The target is an SMI1/KNR4 family protein from Neolewinella, possibly a single domain of it.

Target sequence: MKFIDTEPDTSIEAIKQIETNHGIQFPSEYVRHILKYNGGSCSPDTFSFMEDGEKAESQIDYFHAVNSGDDYDLSRCIQDLNGEGRLNKYLIPIATDPLGNFVLISCRESDFGKIYFWDHENEFDNSYQPAYLSDTLNEFLNSLYS

Starting minibinder sequence: MDEREFRRPLFDFRFGKEARELALEFSKFMKEFLEKLSELSGPGESPKSRRKRRRRLKRKYLRAFVEELKRREKKR

In silico complex, binder last:
């Protein structure tokens, strides 16, 4: 797997500040990932999910980054989505697809570390649940294809 | 252009399955094209500047493609 366009390396202290600011605890696997690859895009980048009983695909556009100071900034994205009640507080958007949807990592006790896909077109459907992708971040990344 | 518009969800725009597939195929094409173009341009630019330029170009052309798909959906 190849990562490009990463931001400058970040620190555990910067990551912990985000956790404190938003009242959440990131899975250790995600912390290790960010410390190695702060943001960026990847190759391979394509993943499958179930949509209305049928297999569908999307792709990673960019991972959110710590302290990037732009529209891919992790803390800004958490504030804009989770802080505004558009996503559950503990479902953290770790990456975007090209169409404005999100890959989420769960910080909830019940499913800590699981990966989901959130389609913005269903935001106002009260019965919508994000699509399950994998049990862990590394499993998700290893499942990506071209 | 509002730099956040492309990154944030498109609340008032819905893709059919076929339109989404076309947009994702175009996104893959643009990613590969811009990576190859960066190889040809050489290293005269800082890594940060090159990253910003590549993201800006991809966003520009993907947005234009998505706007065309939106126009075709309005005609239905």
């Amino acid at each position: 797997m190849k990562f490009i366009d990463t931001e400058p390396d970040t620190s555990i202290e910067a990551i912990k500040q985000i956790e404190t600011n938003h009242g959440i605890q990131f899975p250790s696997e995600y912390v290790r990932h960010i410390l190695k690859y702060n943001g960026g895009s990847c190759s391979p980048d394509t993943f499958s999910f179930m949509e209305d009983g049928e297999k569908a695909e999307s792709q990673i556009d960019y991972f959110h980054a710590v302290n990037s100071g732009d529209d891919y900034d992790l803390s800004r994205c958490i504030q804009d989505l989770n802080g505004e009640g558009r996503l559950n507080k503990y479902l953290i958007p770790i990456a975007t697809d090209p169409l404005g949807n999100f890959v989420l990592i769960s910080c909830r006790e019940s499913d800590f570390g699981k990966i989901y896909f959130w389609d913005h077109e269903n935001e106002f459907d009260n019965s919508y649940q994000p699509a399950y992708l994998s049990d862990t971040l590394n499993e998700f990344l290893n499942s990506l294809y071209s | 252009m509002d730099e956040r518009e492309f990154r944030r969800p498109l609340f008032d725009f819905r893709f059919g399955k076929e339109a989404r597939e076309l947009a994702l195929e175009f996104s893959k094409f643009m990613k590969e094209f811009l990576e190859k173009l960066s190889e040809l341009s050489g290293p005269g630019e800082s890594p940060k500047s090159r990253r910003k330029r590549r993201r800006r170009l991809k966003r520009k052309y993907l947005r234009a493609f998505v706007e065309e798909l939106k126009r075709r959906e309005k005609k239905r």

All structures and changes in binding described here came from computational prediction, and none was measured at the bench.

## Variant 1: K17I

Lys17, in the binder's second helix, formed a salt bridge with the target's Glu54. With isoleucine there, the design was predicted to bind far worse, and the starting sequence remained the current lead. No reliable pose emerged. Isoleucine cannot pair with a carboxylate, so the missing charge may have been responsible.

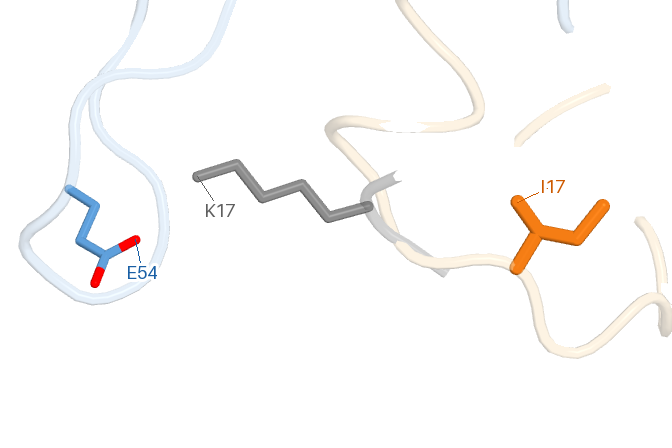
K17I is overlaid on the earlier pose near Glu54, with the old side chain gray, the new one orange and target residues blue. Only one of the repeated predictions is pictured each time, with dashes for its possible hydrogen bonds; only those that persist from model to model count as bonds in the text.

## Variant 2: F13Y

The binder's loop residue Phe13 only grazed the target's His120 and Glu121. Tyrosine was expected to leave affinity essentially unchanged and was not adopted. It merely brushed Glu121, suggesting that the added hydroxyl had found no partner.

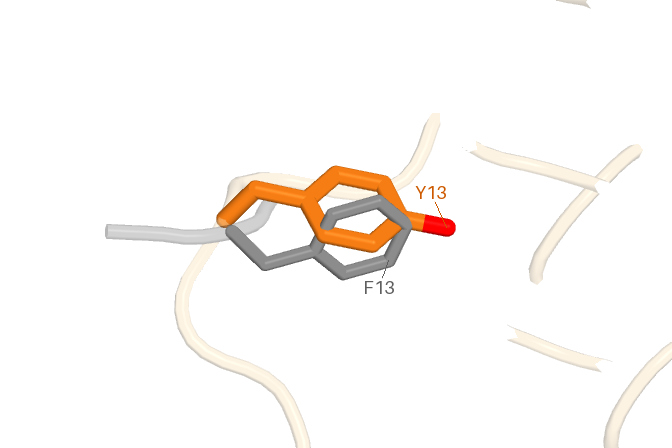
F13Y is shown with no target residue near enough to draw.

## Variant 3: R7Q + L10I

In the same loop, Arg7 lay against the target's Asp71 and hydrogen-bonded to its backbone, while Leu10 had no lasting contact. Predicted binding stayed about level, so the current lead stood. Ile10 remained unengaged, and Gln7 bonded to Asp71 through its own backbone. The binder's Arg8 picked up the target's His64 and Asp71, perhaps covering for its neighbor.

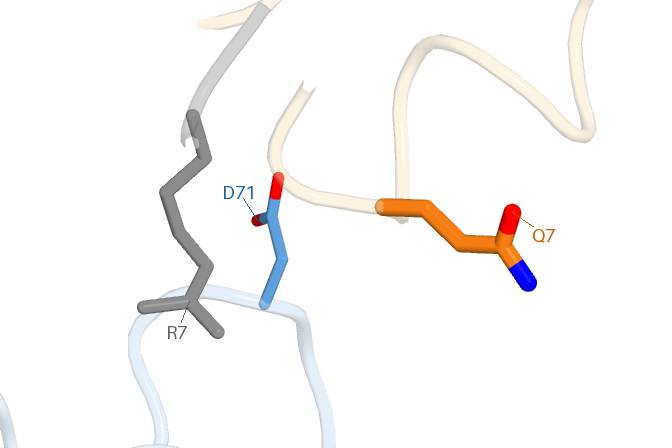
R7Q is shown beside target Asp71, with the old binder overlaid on the new pose.

## Variant 4: R7E + F15Y + S27T

Besides Arg7 at the target's Asp71, these swaps replaced loop residue Phe15, which rested on target Leu99 and made a backbone hydrogen bond to Glu121, and second-helix Ser27, which bonded to target Gln59 and touched Pro98. The variant was expected to be a much weaker binder and was dropped. It had no dependable pose. Glutamate near Asp71 could have been repelled, or the larger side chains could have crowded the site.

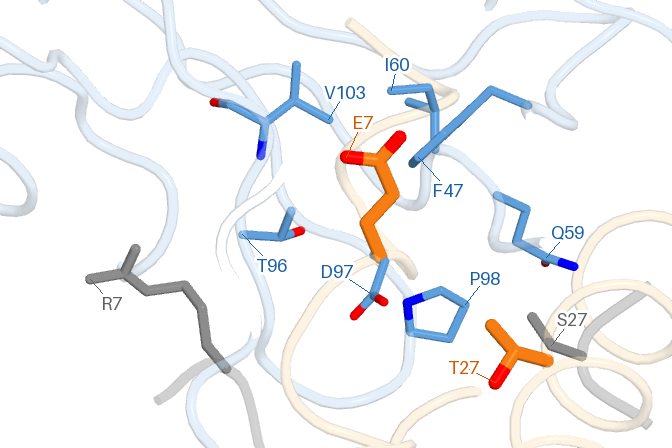
R7E and S27T are overlaid on the earlier pose, with target residues including Gln59, Ile60 and Pro98.

## Variant 5: K48H

Lys48, in the binder's third helix, had no steady partner on the target. Histidine was predicted to improve binding, and this variant became the current lead. His48 only skimmed the target's Glu7, while the binder's Lys31 gained a hydrogen bond to target Ser43 and its Arg20 lost a salt bridge to Asp119. These shifts did not clearly explain the gain.

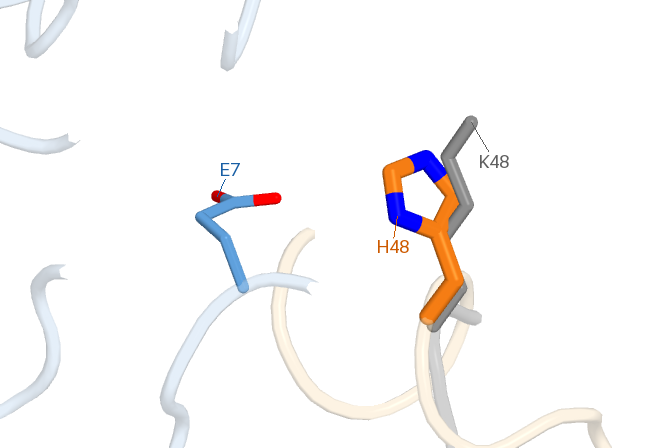
K48H is shown next to target Glu7.

## Variant 6: R20Q + L24F

On the second helix, Arg20 paired with the target's Glu51 and lay on Leu99. Leu24 nestled against target Gln59 and Pro98, with a backbone hydrogen bond to Gln59. Together the swaps were expected to reduce affinity, and neither was kept. The binder shifted, Gln20 held only Leu99, and Phe24 met target Ser58, Pro98 and Leu99 without the bond to Gln59. Either the lost charge or the bulkier ring could have been the cause.

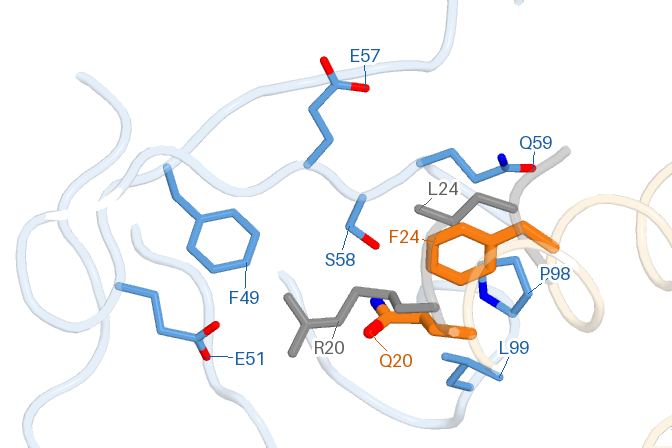
L24F and R20Q are shown among target residues including Glu51, Ser58, Gln59, Pro98 and Leu99.

## Variant 7: R55K

Arg55, on the third helix, formed salt bridges with the target's Glu7 and Asp70 and leaned on Tyr62 and Tyr72. The lysine version was predicted to bind about as well, leaving the current lead in place. Lys55 kept all those partners, so a long, positive side chain appeared to be enough here.

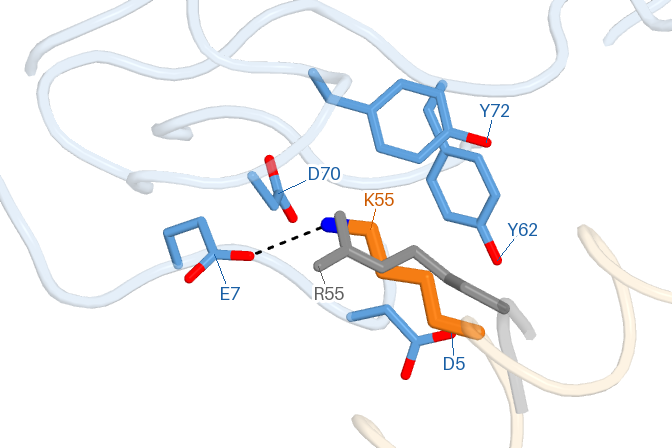
R55K is shown with target Asp5, Glu7, Tyr62, Asp70 and Tyr72.

## Variant 8: R7M + R14G

In the current lead, Arg7 paired with the target's Asp80, and loop residue Arg14 hydrogen-bonded to target Asn122 and the Glu121 backbone. This variant was predicted to bind more weakly and was set aside. Neither new residue held a steady contact, and the pose moved. Since Gln7 had been tolerated earlier, suspicion fell more on glycine, which removes a side chain and can loosen a loop, though it was never tested alone.

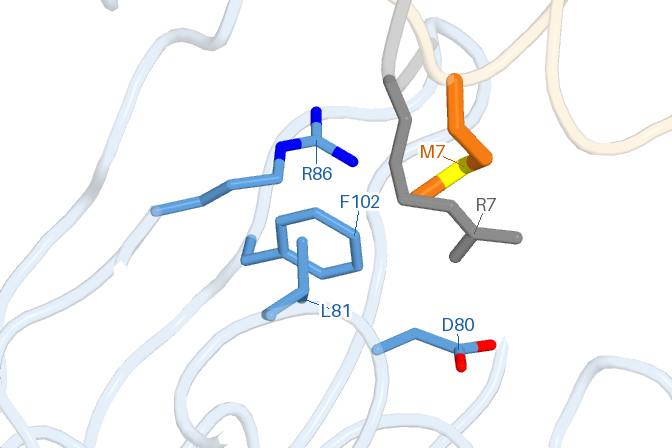
R7M is shown with target Asp80, Leu81, Arg86 and Phe102.

## Variant 9: L10H + L24M

Leu10 was still unengaged, whereas Leu24 sat against the target's Gln59 and Pro98. The pair of swaps was predicted to impair binding and went no further. Without a trustworthy pose, the cause was unclear. Position 24 may prefer leucine's shape to either flexible methionine or bulky phenylalanine, but each had come with another swap.

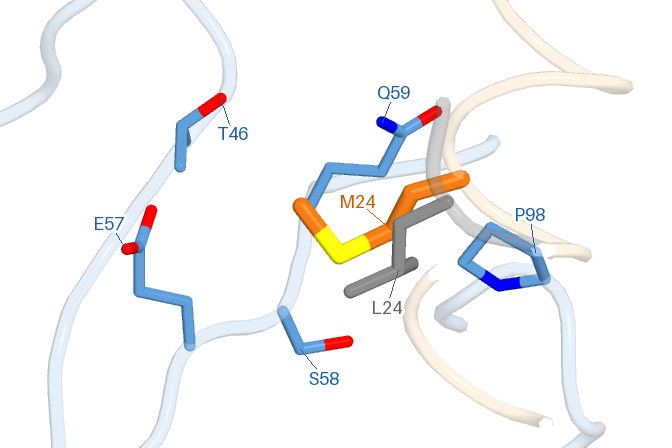
L24M is shown with target Thr46, Glu57, Ser58, Gln59 and Pro98.

## Variant 10: R14N + R55Y

Arg14 reached the target's Glu121 and Asn122, and Arg55 linked target Glu7 and Asp70 while lying on Tyr62 and Tyr72. The result was expected to be a weaker binder, so the current lead held. In a shifted pose, Asn14 scarcely reached Glu121 and Tyr55 retained only Tyr72. Unlike lysine, tyrosine could not maintain the salt bridges, which probably mattered, although shortening residue 14 may also have contributed.

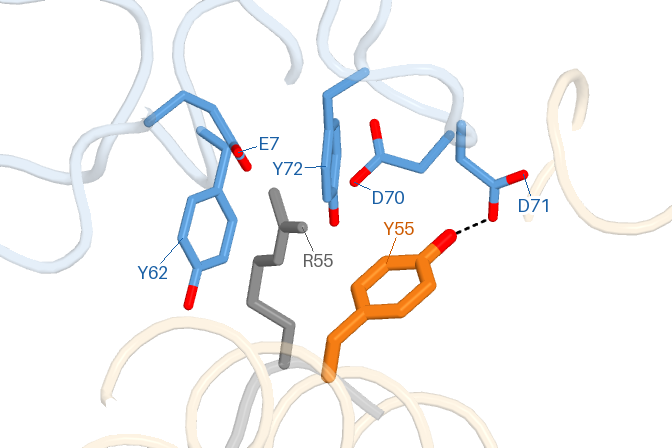
R55Y is shown with target Glu7, Tyr62, Asp70, Asp71 and Tyr72.

## Variant 11: L10A + K28M + R51E

Leu10 had no regular partner, but second-helix Lys28 paired with the target's Asp45 and bonded to Thr46. Third-helix Arg51 lay along target Asp5, bonded to the Thr6 backbone and paired with Glu7. These swaps were expected to reduce affinity sharply and were discarded. No convincing pose was found. A carboxylate placed between Asp5 and Glu7 was a plausible liability, as was removing the charge opposite Asp45.

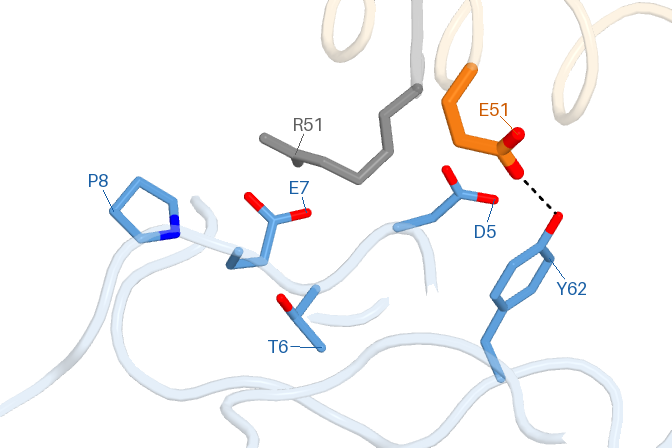
R51E is shown with target Asp5, Thr6, Glu7, Pro8 and Tyr62.

## Variant 12: L10N + R51L + R59Y

Here the swaps replaced the unengaged Leu10, Arg51 along the target's Asp5 to Glu7, and third-helix Arg59, which hydrogen-bonded to target Tyr72. The variant was predicted to bind far more tightly and took over as the current lead.

The binder settled into a new pose. Asn10 touched the target's His120, Leu51 rested on Asp5 and Tyr62, and Tyr59 bonded to Asp61 while lying against Pro98. The binder's Arg8 also engaged target His64 and Asp71. Despite the acidic surroundings, nonpolar packing on Tyr62 and Pro98 may have been worth more than the arginines' polar contacts, though no single swap could be credited.

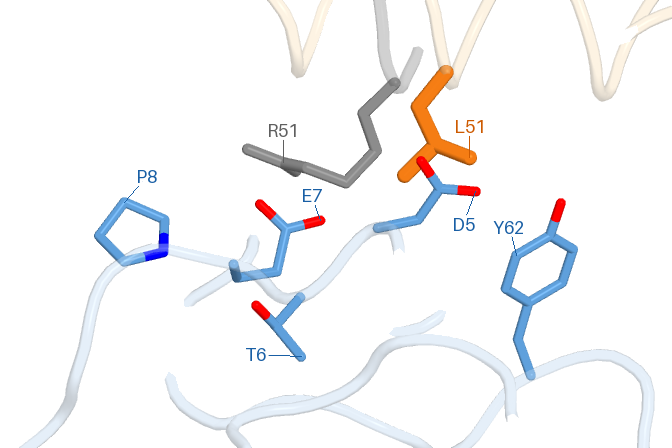
R51L is shown with target Asp5, Thr6, Glu7, Pro8 and Tyr62.

## Variant 13: K28R + L51R + Y59R

Lys28 now paired with the target's Asp45, Leu51 touched Asp5 and Tyr62, and Tyr59 met Asp61 and Pro98. Putting arginine at all three binder positions was predicted to impair binding severely, and the current lead was retained. The pose moved again, with Arg28 bonding to target Thr46, Arg51 pairing with Glu7, and Arg59 reaching Asp71 and Tyr72. The binder's Arg8 let go of His64 and Asp71. The new salt bridges apparently could not replace what was lost, which fitted a role for Leu51, Tyr59 or both.

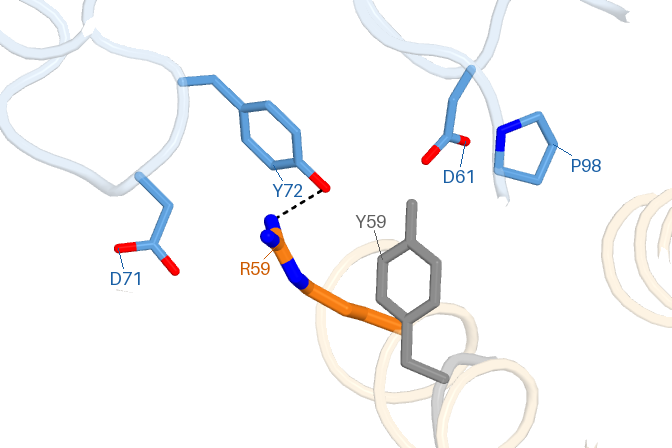
Y59R is shown with target Asp61, Asp71, Tyr72 and Pro98.

## Variant 14: E35R + K52V

Glu35, on the second helix, sat near the like charge of the target's Asp5, while third-helix Lys52 had no stable contact. The combination was expected to enhance affinity and became the current lead. Arg35 formed a salt bridge with Asp5 and lay against target Ile4, and Val52 touched target Asp70. The binder's Arg8 also gained packing against target Phe102. Turning repulsion into attraction was an appealing explanation, but valine's share could not be separated.

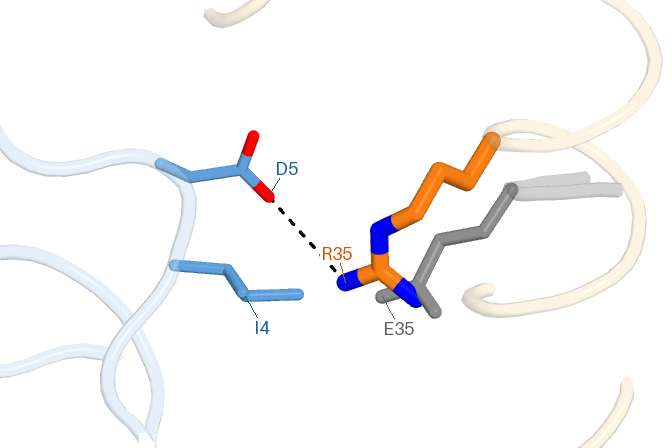
E35R is shown beside target Ile4 and Asp5.

## Variant 15: R7Q

By now Arg7 made only glancing contact with the target's Asp71. Glutamine was predicted to make no real difference to binding and was not carried forward. As before, Gln7 bonded to Asp71 through its backbone, suggesting that this position did not need a positive charge.

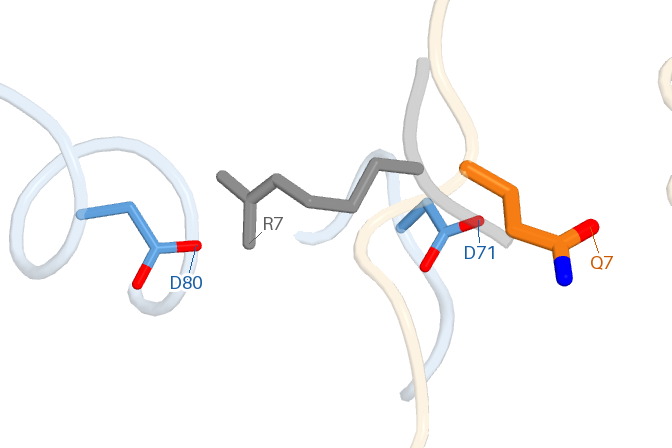
R7Q is shown with target Asp71 and Asp80.

## Variant 16: F11G + L51R

Loop residue Phe11 lay on the target's Leu99 and used its backbone to bond to His120 and the Leu99 backbone. Leu51 rested on target Asp5 and Tyr62. The variant was predicted to bind worse and was rejected. The pose shifted, Gly11 hardly reached His120, and Arg51 again exchanged Tyr62 for a salt bridge to Glu7. Lost packing at either site, or a floppier loop, could have accounted for the decline.

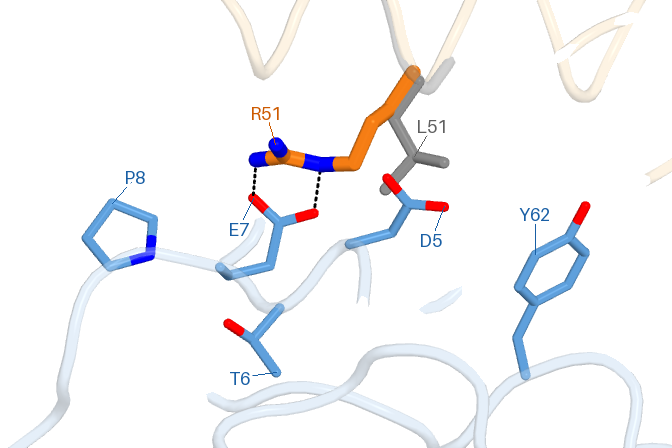
L51R is shown with target Asp5, Thr6, Glu7, Pro8 and Tyr62.

## Variant 17: F11L + K31M + R55K

Phe11 held the target's Leu99 and His120. Second-helix Lys31 bonded to target Ser41, engaged both the carboxylate and backbone of Asp61, and touched Tyr62. Arg55 paired with target Asp70 and lay on Tyr62 and Tyr72. Predicted to bind far more weakly, this variant did not displace the current lead. Leu11 kept its packing on Leu99 but lost the backbone bonds, Met31 kept only Tyr62, and Lys55 preserved arginine's partners and added Glu7. Because R55K alone had been neutral earlier, the damage more likely arose at position 11, 31 or both.

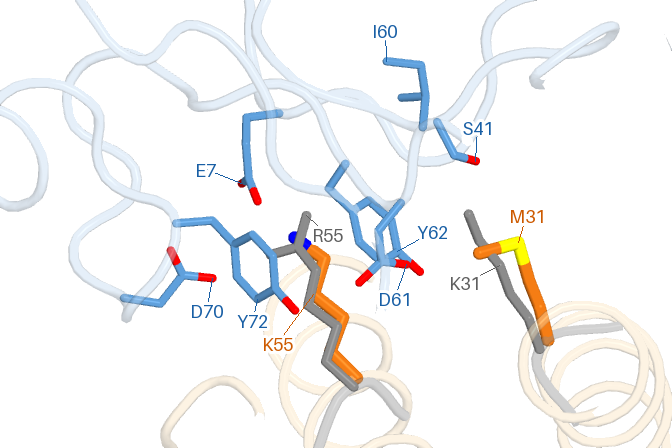
R55K and K31M are shown with target residues including Glu7, Ser41, Asp61, Tyr62, Asp70 and Tyr72.

## What the target wants

The best design overall was variant 14, carrying L10N + E35R + K48H + R51L + K52V + R59Y. It had a confidently modelled interface and was predicted to bind far better than the starting design.

Final sequence: MDEREFRRPNFDFRFGKEARELALEFSKFMKEFLRKLSELSGPGESPHSRLVRRRRLKYKYLRAFVEELKRREKKR

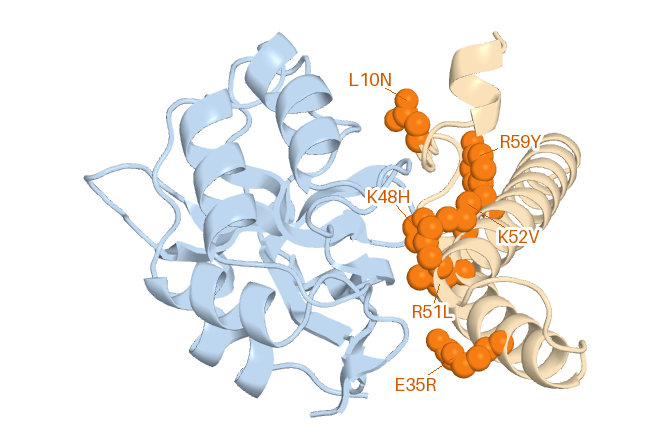
The final complex is shown with the target pale blue, the binder pale orange and side chains that differ from the start as orange spheres.

The predictions favored positive side chains facing the target's acidic residues: binder Arg20 at Glu51, Lys28 at Asp45, Lys31 and Lys58 at Asp61, Arg35 and Arg54 at Asp5, and Arg55 at Asp70, where lysine also served. Lys17 appeared worth keeping too, although it had no steady contact in the final model.

They also favored nonpolar packing, with binder Pro9, Phe11, Phe13 and Leu24 gathered on the target's Pro98 and Leu99 patch, and Leu51 on Tyr62. The binder's loop added hydrogen bonds, from Arg8 to target His64 and Asp71, from Asn10 to His120, and from its backbone to Leu99, His120 and Glu121. Histidine was preferred to lysine at binder position 48, ending up against target Glu7, Ser68 and Asp70. Tyr59 belonged to the largest predicted gain, though its contacts did not persist in the final model.

The predictions argued against acidic residues facing the target's carboxylates, glycine at the loop's contact positions, replacing Leu24, and stripping the charge from Lys31 or Arg55. They equally discouraged returning to arginine at 51 and 59 merely because acidic partners lay nearby. Most of these preferences came from combined swaps, so they apply less certainly to any one position.